Nanobody mutations against a bacterial acyl carrier protein

Target, acyl carrier protein: MLSPCSKEQVHQAVAAWAGVSVDQVSVRTPLNGLGGKSWPEDAPSLISVLEELCGCNIPDVDYEIWEQVDEIDRYLGAD

Starting nanobody, numbered sequentially along the chain: DVQLVESGGGLVQPGGSLRLSCAASESIFRGKVMAWYRQGPGEQRELVAVIANSGTALYADSVKGRFTISRDNAKNMVYLLMSNLRPEDTAVYYCNRLNVEPWGQGTQVTVSS

Here is the predicted structure of the unmutated complex.
């Protein structure tokens, strides 16, 4: 496998975390405010899922500064 | 051989409850993020709930507060407890390793008076 997770899987996890349809999740979608969630305050539950999904470790200092979904995609190498 | 077996579906009246079960092979289940999906008549398969190996759960807004996903890692089982069921919940329900082959046959849930 070239990548342990896909962009579609990442976007599905984001949508589930925010409680919105995956159709509402795109590369430019802001993380803060999505589905009423606060970034980075509500992020840990999504981060935990992403770490297990993609087989990686995402330190606080890395994800706390993310603003849009595409930053997740790029960080994880998700296609 | 690798398999996913969903069970627990049935016909239930609006407002009723059902508990779905998913037996997965160890190769699919061990250490993996698992999910429940559903597909209604003429619809695309949609994500219902996600559960990490640690037990962290995420839910689609349409089911939040009514459905509970859980897992038993010792038995390679995933569950979906559905309460306050509505006709809109009528679908074939599938468990899966977050949109990755293979898929099981699913279990039919029909909510009708």
């Amino acid at each position: 496998m070239l990548s342990p997770c896909s962009k579609e899987q990442v976007h599905q996890a984001v949508a589930a975390w925010a409680g919105v349809s995956v159709d509402q999740v795109s590369v430019r979608t802001p993380l803060n405010g999505l589905g009423g969630k606060s970034w980075p305050e509500d992020a840990p539950s999504l981060i935990s899922v992403l770490e297990e999904l993609c087989g990686c470790n995402i330190p606080d200092v890395d994800y706390e500064i993310w603003e849009q979904v595409d930053e997740i995609d790029r960080y994880l190498g998700a296609d | 051989d690798v398999q996913l077996v969903e069970s627990g579906g049935g016909l239930v009246q609006p407002g009723g409850s059902l508990r779905l079960s998913c037996a997965a092979s160890e190769s699919i289940f061990r250490g993996k993020v698992m999910a429940w999906y559903r597909q209604g008549p003429g619809e695309q398969r949609e994500l219902v709930a996600v559960i990490a190996n640690s037990g962290t759960a995420l839910y689609a807004d349409s089911v939040k507060g009514r459905f509970t996903i859980s897992r038993d890692n010792a038995k390679n089982m995933v569950y979906l407890l559905m309460s306050n069921l509505r006709p809109e919940d009528t679908a074939v329900y599938y468990c899966n390793r977050l949109n990755v082959e293979p898929w099981g046959q699913g279990t039919q849930v029909t909510v009708s008076s």

All structures and changes in binding described here are computed predictions, not measurements.

1. What do L58F, L98I and N99D do together? The nanobody's Leu58 (CDR2) rests on the target's Ala16, Trp17, Ser45 and Val49, while in CDR3, Leu98 meets Gln9 and Leu53, and Asn99 meets Gln12. Result: By the score, the design is far superior to the start and becomes the running best. Phe58 additionally reaches the target's Leu46, and Ile98 adds Gln12 and a backbone hydrogen bond to Gln9. Asp99 keeps Gln12 but lies near the like-charged Glu8. Fuller packing may explain the gain, though this design cannot credit any one mutation.

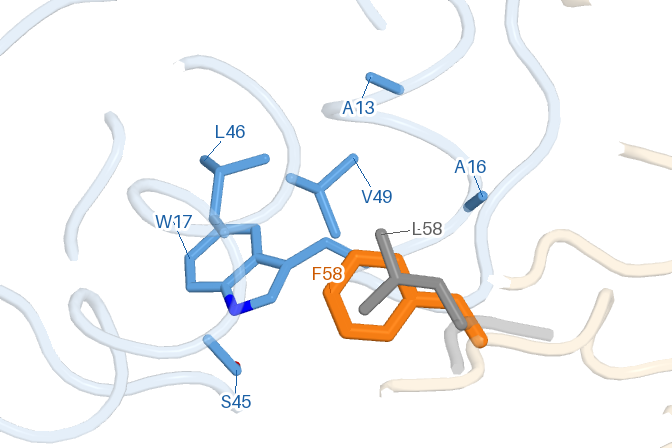
L58F beside the target's Ala16, Trp17, Leu46 and Val49, with the old side chain gray, the new one orange and target residues blue. These views use one predicted model apiece and draw its polar contacts as dashes; the text follows the consensus of the predictions, so the two can differ.

2. How does the nanobody respond to A52P with F58R? In CDR2, Ala52 grazes the target's Val49 and Glu52, and Phe58 covers the patch around Trp17. Result: This pair scores as far inferior, and no reliable binding pose emerges. Arginine would bring a charge to a largely nonpolar surface, and proline could distort the loop; either might be responsible.

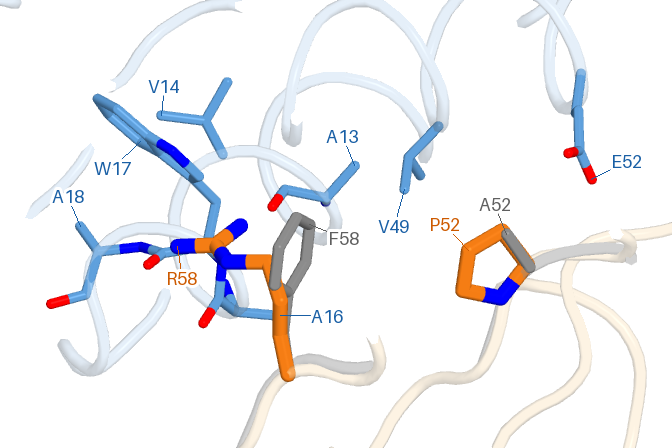
F58R and A52P, overlaid on the earlier pose, near the target's Ala16, Trp17, Val49 and Glu52.

3. What happens with F58L alone? Phe58 touches the target's Ala16, Trp17, Ser45, Leu46 and Val49. Result: The design is inferior to the running best by the score. Leu58 keeps Ala16, Trp17 and Val49 but loses Ser45 and Leu46. The broad ring seems to span this patch more fully, and probably supplied part of the first design's gain.

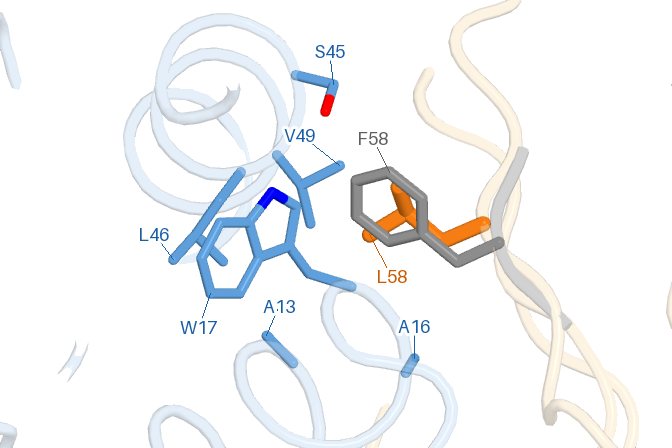
F58L with the target's Ala16, Trp17, Ser45, Leu46 and Val49.

4. What comes of pairing T56I with V100R? Thr56 (CDR2) only brushes the target's Ser45 and Val49, and Val100 (CDR3) is just within reach of Gln9. Result: The score places this design as inferior. Ile56 packs against Ser45, while Arg100 lies against Gln9 and hydrogen bonds to the target backbone at Pro4 and Leu53. These added contacts do not explain the decline.

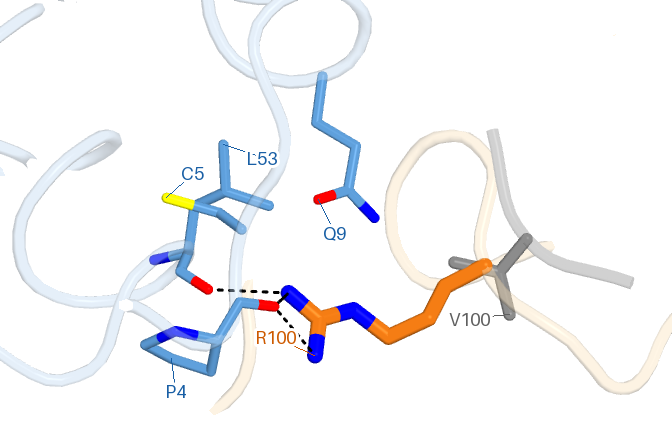
V100R near the target's Pro4, Cys5, Gln9 and Leu53.

5. And T56I by itself? The running best still has Thr56, in faint contact with the target's Ser45 and Val49. Result: Superior by the score, this becomes the running best. Ile56 settles against both residues, and the nanobody's Ser54 gains a hydrogen bond to the target's Glu52. A larger, nonpolar side chain plausibly suits Val49. This also points to V100R as the liability in design 4, perhaps because confining a long, charged side chain costs more than its hydrogen bonds repay.

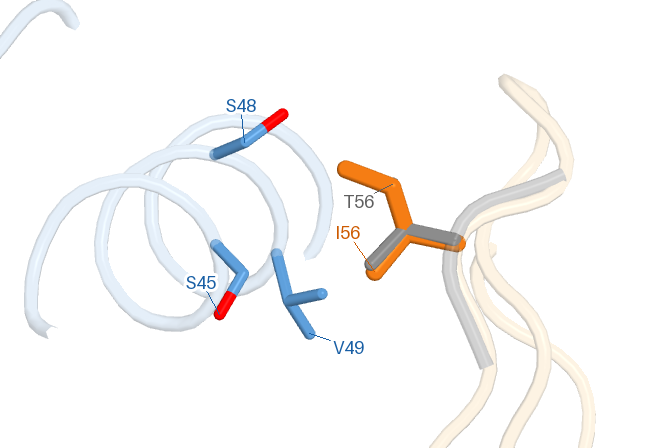
T56I beside the target's Ser45, Ser48 and Val49.

6. What is the effect of K32N? Lys32, in CDR1, has no lasting contact with the target. Result: The design is about level with the running best by the score and is not kept. Asn32 makes no lasting contact either, so the charge here appears to matter little.

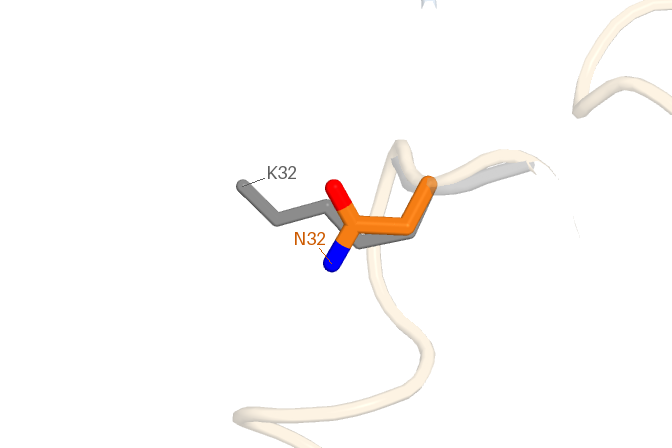
K32N, with no target residue close enough to draw.

7. How do V33I, F58I and D99N fare together? Val33 (CDR1) sits against the target's Val49, Glu52 and Leu53, Phe58 covers the Trp17 patch, and Asp99 skims Glu8, Gln9 and Gln12. Result: The combination is far inferior by the score, and its placement on the target is uncertain. Losing the ring at 58 or crowding position 33 could contribute, but this design cannot separate the mutations.

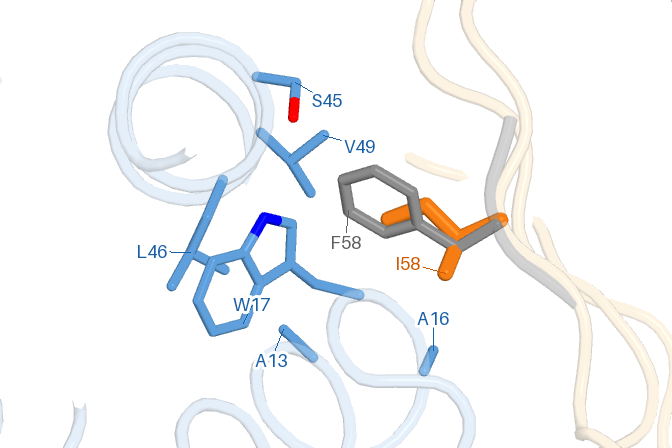
F58I, overlaid on the earlier pose, with the target's Ala16, Trp17, Leu46 and Val49.

8. What does F58I do on its own? Phe58 reaches from the target's Ala16 and Trp17 across to Ser45, Leu46 and Val49. Result: By the score, it is far inferior. Ile58 misses Ser45 and Leu46. The nanobody's Val33 and Ile56 also lose Val49, and its framework Tyr37 loses a hydrogen bond to the target's Gln12. The shorter, branched side chain seems to unsettle the wider interface, and could alone account for a large drop like that of design 7.

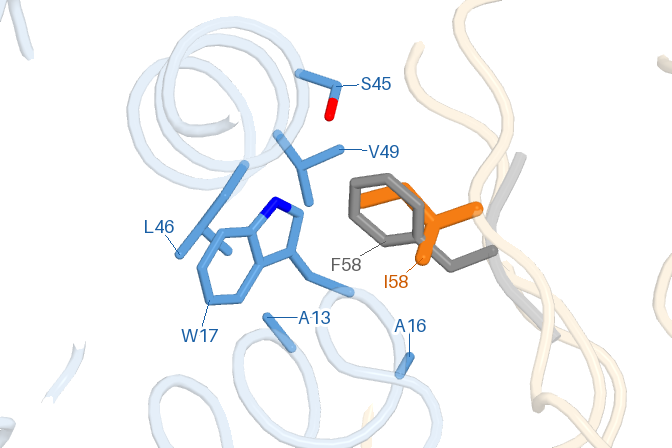
F58I among the target's Ala16, Trp17, Ser45, Leu46 and Val49.

9. What follows from N53R? Asn53, in CDR2, makes a backbone hydrogen bond with the target's Glu52. Result: The design comes out inferior by the score. Arg53 keeps that bond but forms no salt bridge with Glu52, and the nanobody's neighboring Ser54 loses its hydrogen bonds to that glutamate. The bulky side chain may shift the loop, which would outweigh the appeal of an opposite charge.

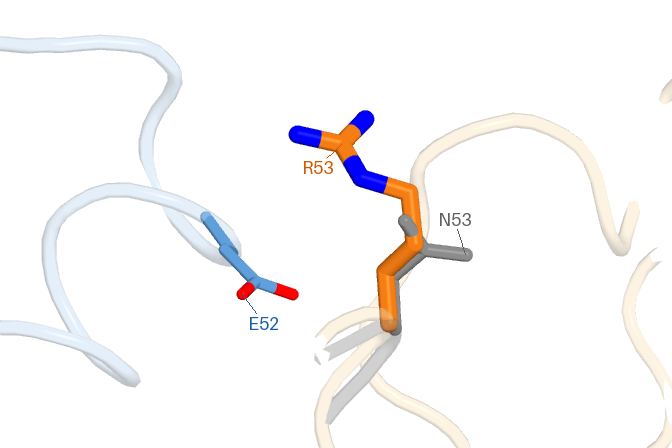
N53R beside the target's Glu52.

10. What about I28V with A57T? Neither Ile28 (CDR1) nor Ala57 (CDR2) touches the target consistently. Result: The score rates the pair as superior, and both mutations join the running best. The new residues also lack steady contact, although the nanobody's Asp99 now packs against the target's Gln12. The contacts do not really explain the gain; an effect on loop shape is possible, from either mutation or both.

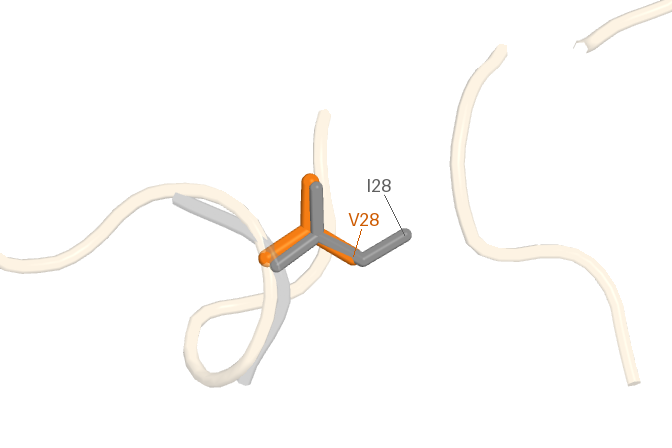
I28V, with no target residue near enough to be shown.

11. How does F58L behave in this background? Phe58 still touches the target's Ala16, Trp17, Ser45, Leu46 and Val49, with the nanobody's Ile56 sharing Val49. Result: It is far inferior by the score, a larger drop than in design 3. Leu58 again gives up Ser45 and Leu46, and this time Ile56 loses Val49 and Asp99 loses the target's Gln12. The ring may help hold other nanobody residues in their packing positions.

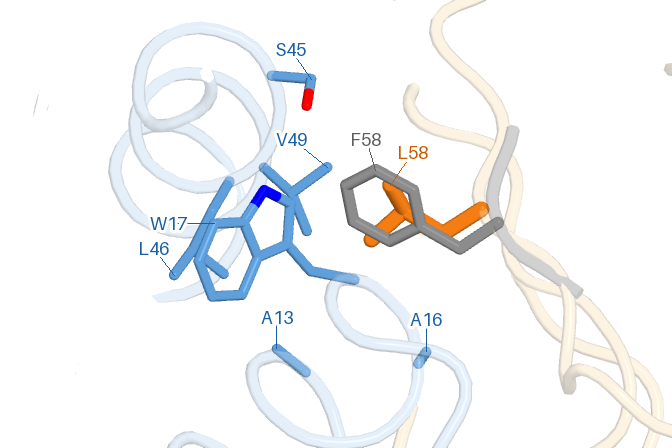
F58L facing the target's Ala16, Trp17, Ser45, Leu46 and Val49.

12. What do V33F, I56N and V100I do in combination? Val33 contacts the target's Val49, Glu52 and Leu53, Ile56 lies on Ser45 and Val49, and Val100 grazes Gln9. Result: The score marks this design as far inferior, and no dependable pose is found. Phenylalanine may be too large for position 33, and asparagine would replace a nonpolar contact with a polar group, but neither explanation is tested separately.

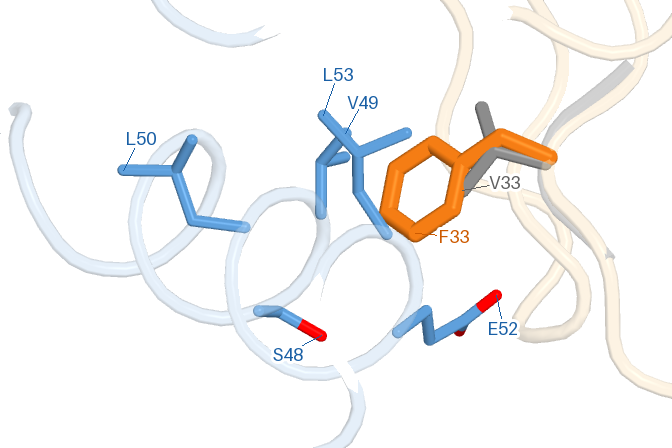
V33F, overlaid on the earlier pose, near the target's Val49, Glu52 and Leu53.

13. Where does N53T with F58L lead? Asn53 has its backbone hydrogen bond with the target's Glu52, and Phe58 spans the Trp17 patch. Result: The design proves far inferior by the score. Thr53 keeps the backbone bond and adds a further hydrogen bond and packing with Glu52. Leu58, however, loses the target's Ser45 and Leu46, and the nanobody's Ile56 leaves Val49. F58L alone produces a large drop, so the worth of Thr53 remains unclear.

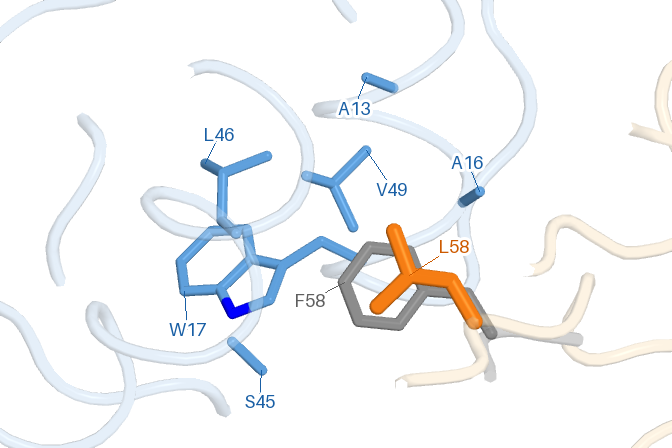
F58L near the target's Ala16, Trp17, Leu46 and Val49.

14. What if F58L is joined by I98S? Phe58 covers the Trp17 patch, while Ile98 lies against the target's Gln9, Gln12 and Leu53, with a backbone hydrogen bond to Gln9. Result: Far inferior by the score, the design has no clear predicted pose. Small, polar serine would probably give up packing in CDR3, weakening a second contact area on top of the loss expected from Leu58.

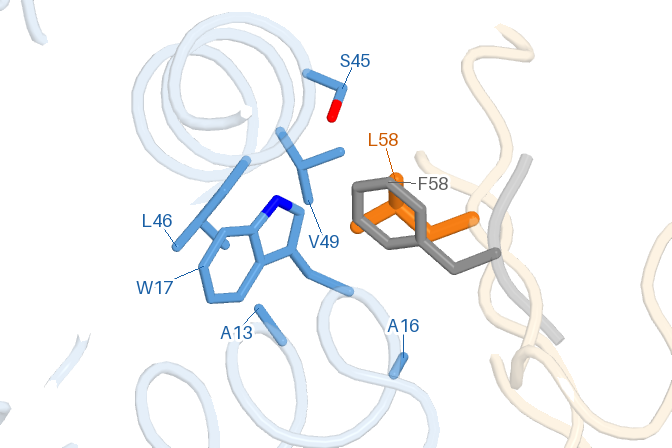
F58L shown with the target's Ala13, Ala16, Trp17 and Val49.

15. How does I98V compare? Ile98 packs with the target's Gln9, Gln12 and Leu53 and forms a backbone hydrogen bond to Gln9. Result: The score finds it inferior. Val98 retains Gln9, Leu53 and the bond but no longer reaches Gln12. The nanobody's Tyr37 gains packing and Asp99 a hydrogen bond with Gln12, yet these apparently do not make up for the missing carbon.

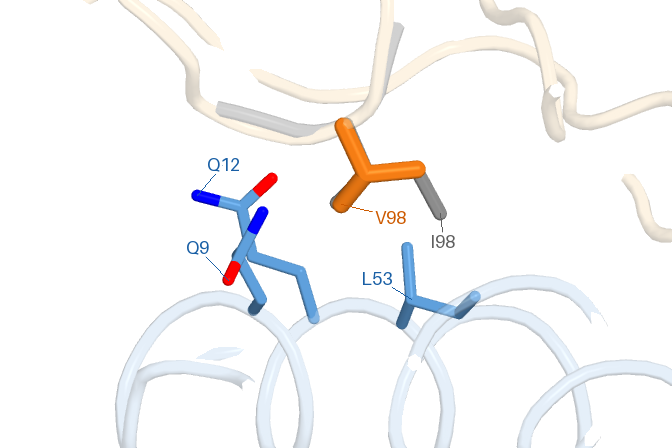
I98V beside the target's Gln9, Gln12 and Leu53.

16. What do F58M and D99N bring? Phe58 lies across the Trp17 patch, and Asp99 rests on the target's Gln12. Result: By the score, this pair is far inferior. Met58, like leucine and isoleucine, holds only Ala16, Trp17 and Val49, and the nanobody's Ile56 loses Val49. Asn99 leaves Gln12 and only brushes the target's Glu8. Loss of the ring is a likely cause, though D99N may contribute.

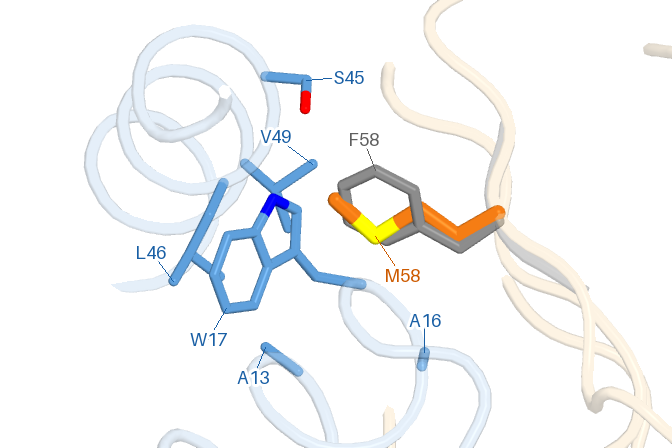
F58M with the target's Ala16, Trp17, Ser45, Leu46 and Val49.

Design 10 is the overall best, far superior to the start by the score and with a confidently predicted interface. It carries I28V, T56I, A57T, L58F, L98I and N99D.

Final nanobody: DVQLVESGGGLVQPGGSLRLSCAASESVFRGKVMAWYRQGPGEQRELVAVIANSGITFYADSVKGRFTISRDNAKNMVYLLMSNLRPEDTAVYYCNRIDVEPWGQGTQVTVSS

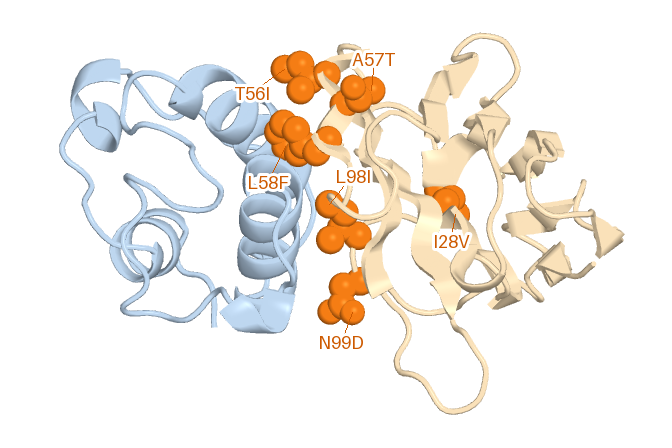
The final complex, with the target pale blue, the nanobody pale orange and side chains that differ from the start as orange spheres.

What does this target want from a binder? The predictions favor broad, largely nonpolar packing against its helices. The clearest preference is phenylalanine at nanobody position 58, spanning the target's Ala16, Trp17, Ser45, Leu46 and Val49. Isoleucine is favored over threonine at 56, against Ser45 and Val49, and over valine at 98, against Gln9, Gln12 and Leu53.

Around these, the modelled interface keeps the nanobody's compact Val33 on the target's Val49, Glu52 and Leu53. The nanobody's Asn53 and Ser54 hydrogen bond to Glu52, while Tyr37 hydrogen bonds to Gln12, with Leu47 and Asp99 packed alongside.

The predictions argue against replacing the ring at 58 with an aliphatic side chain, shortening position 98, or placing arginine at 53 and probably at 100. Extra hydrogen bonds do not reliably raise predicted binding, and do not appear to compensate for lost packing.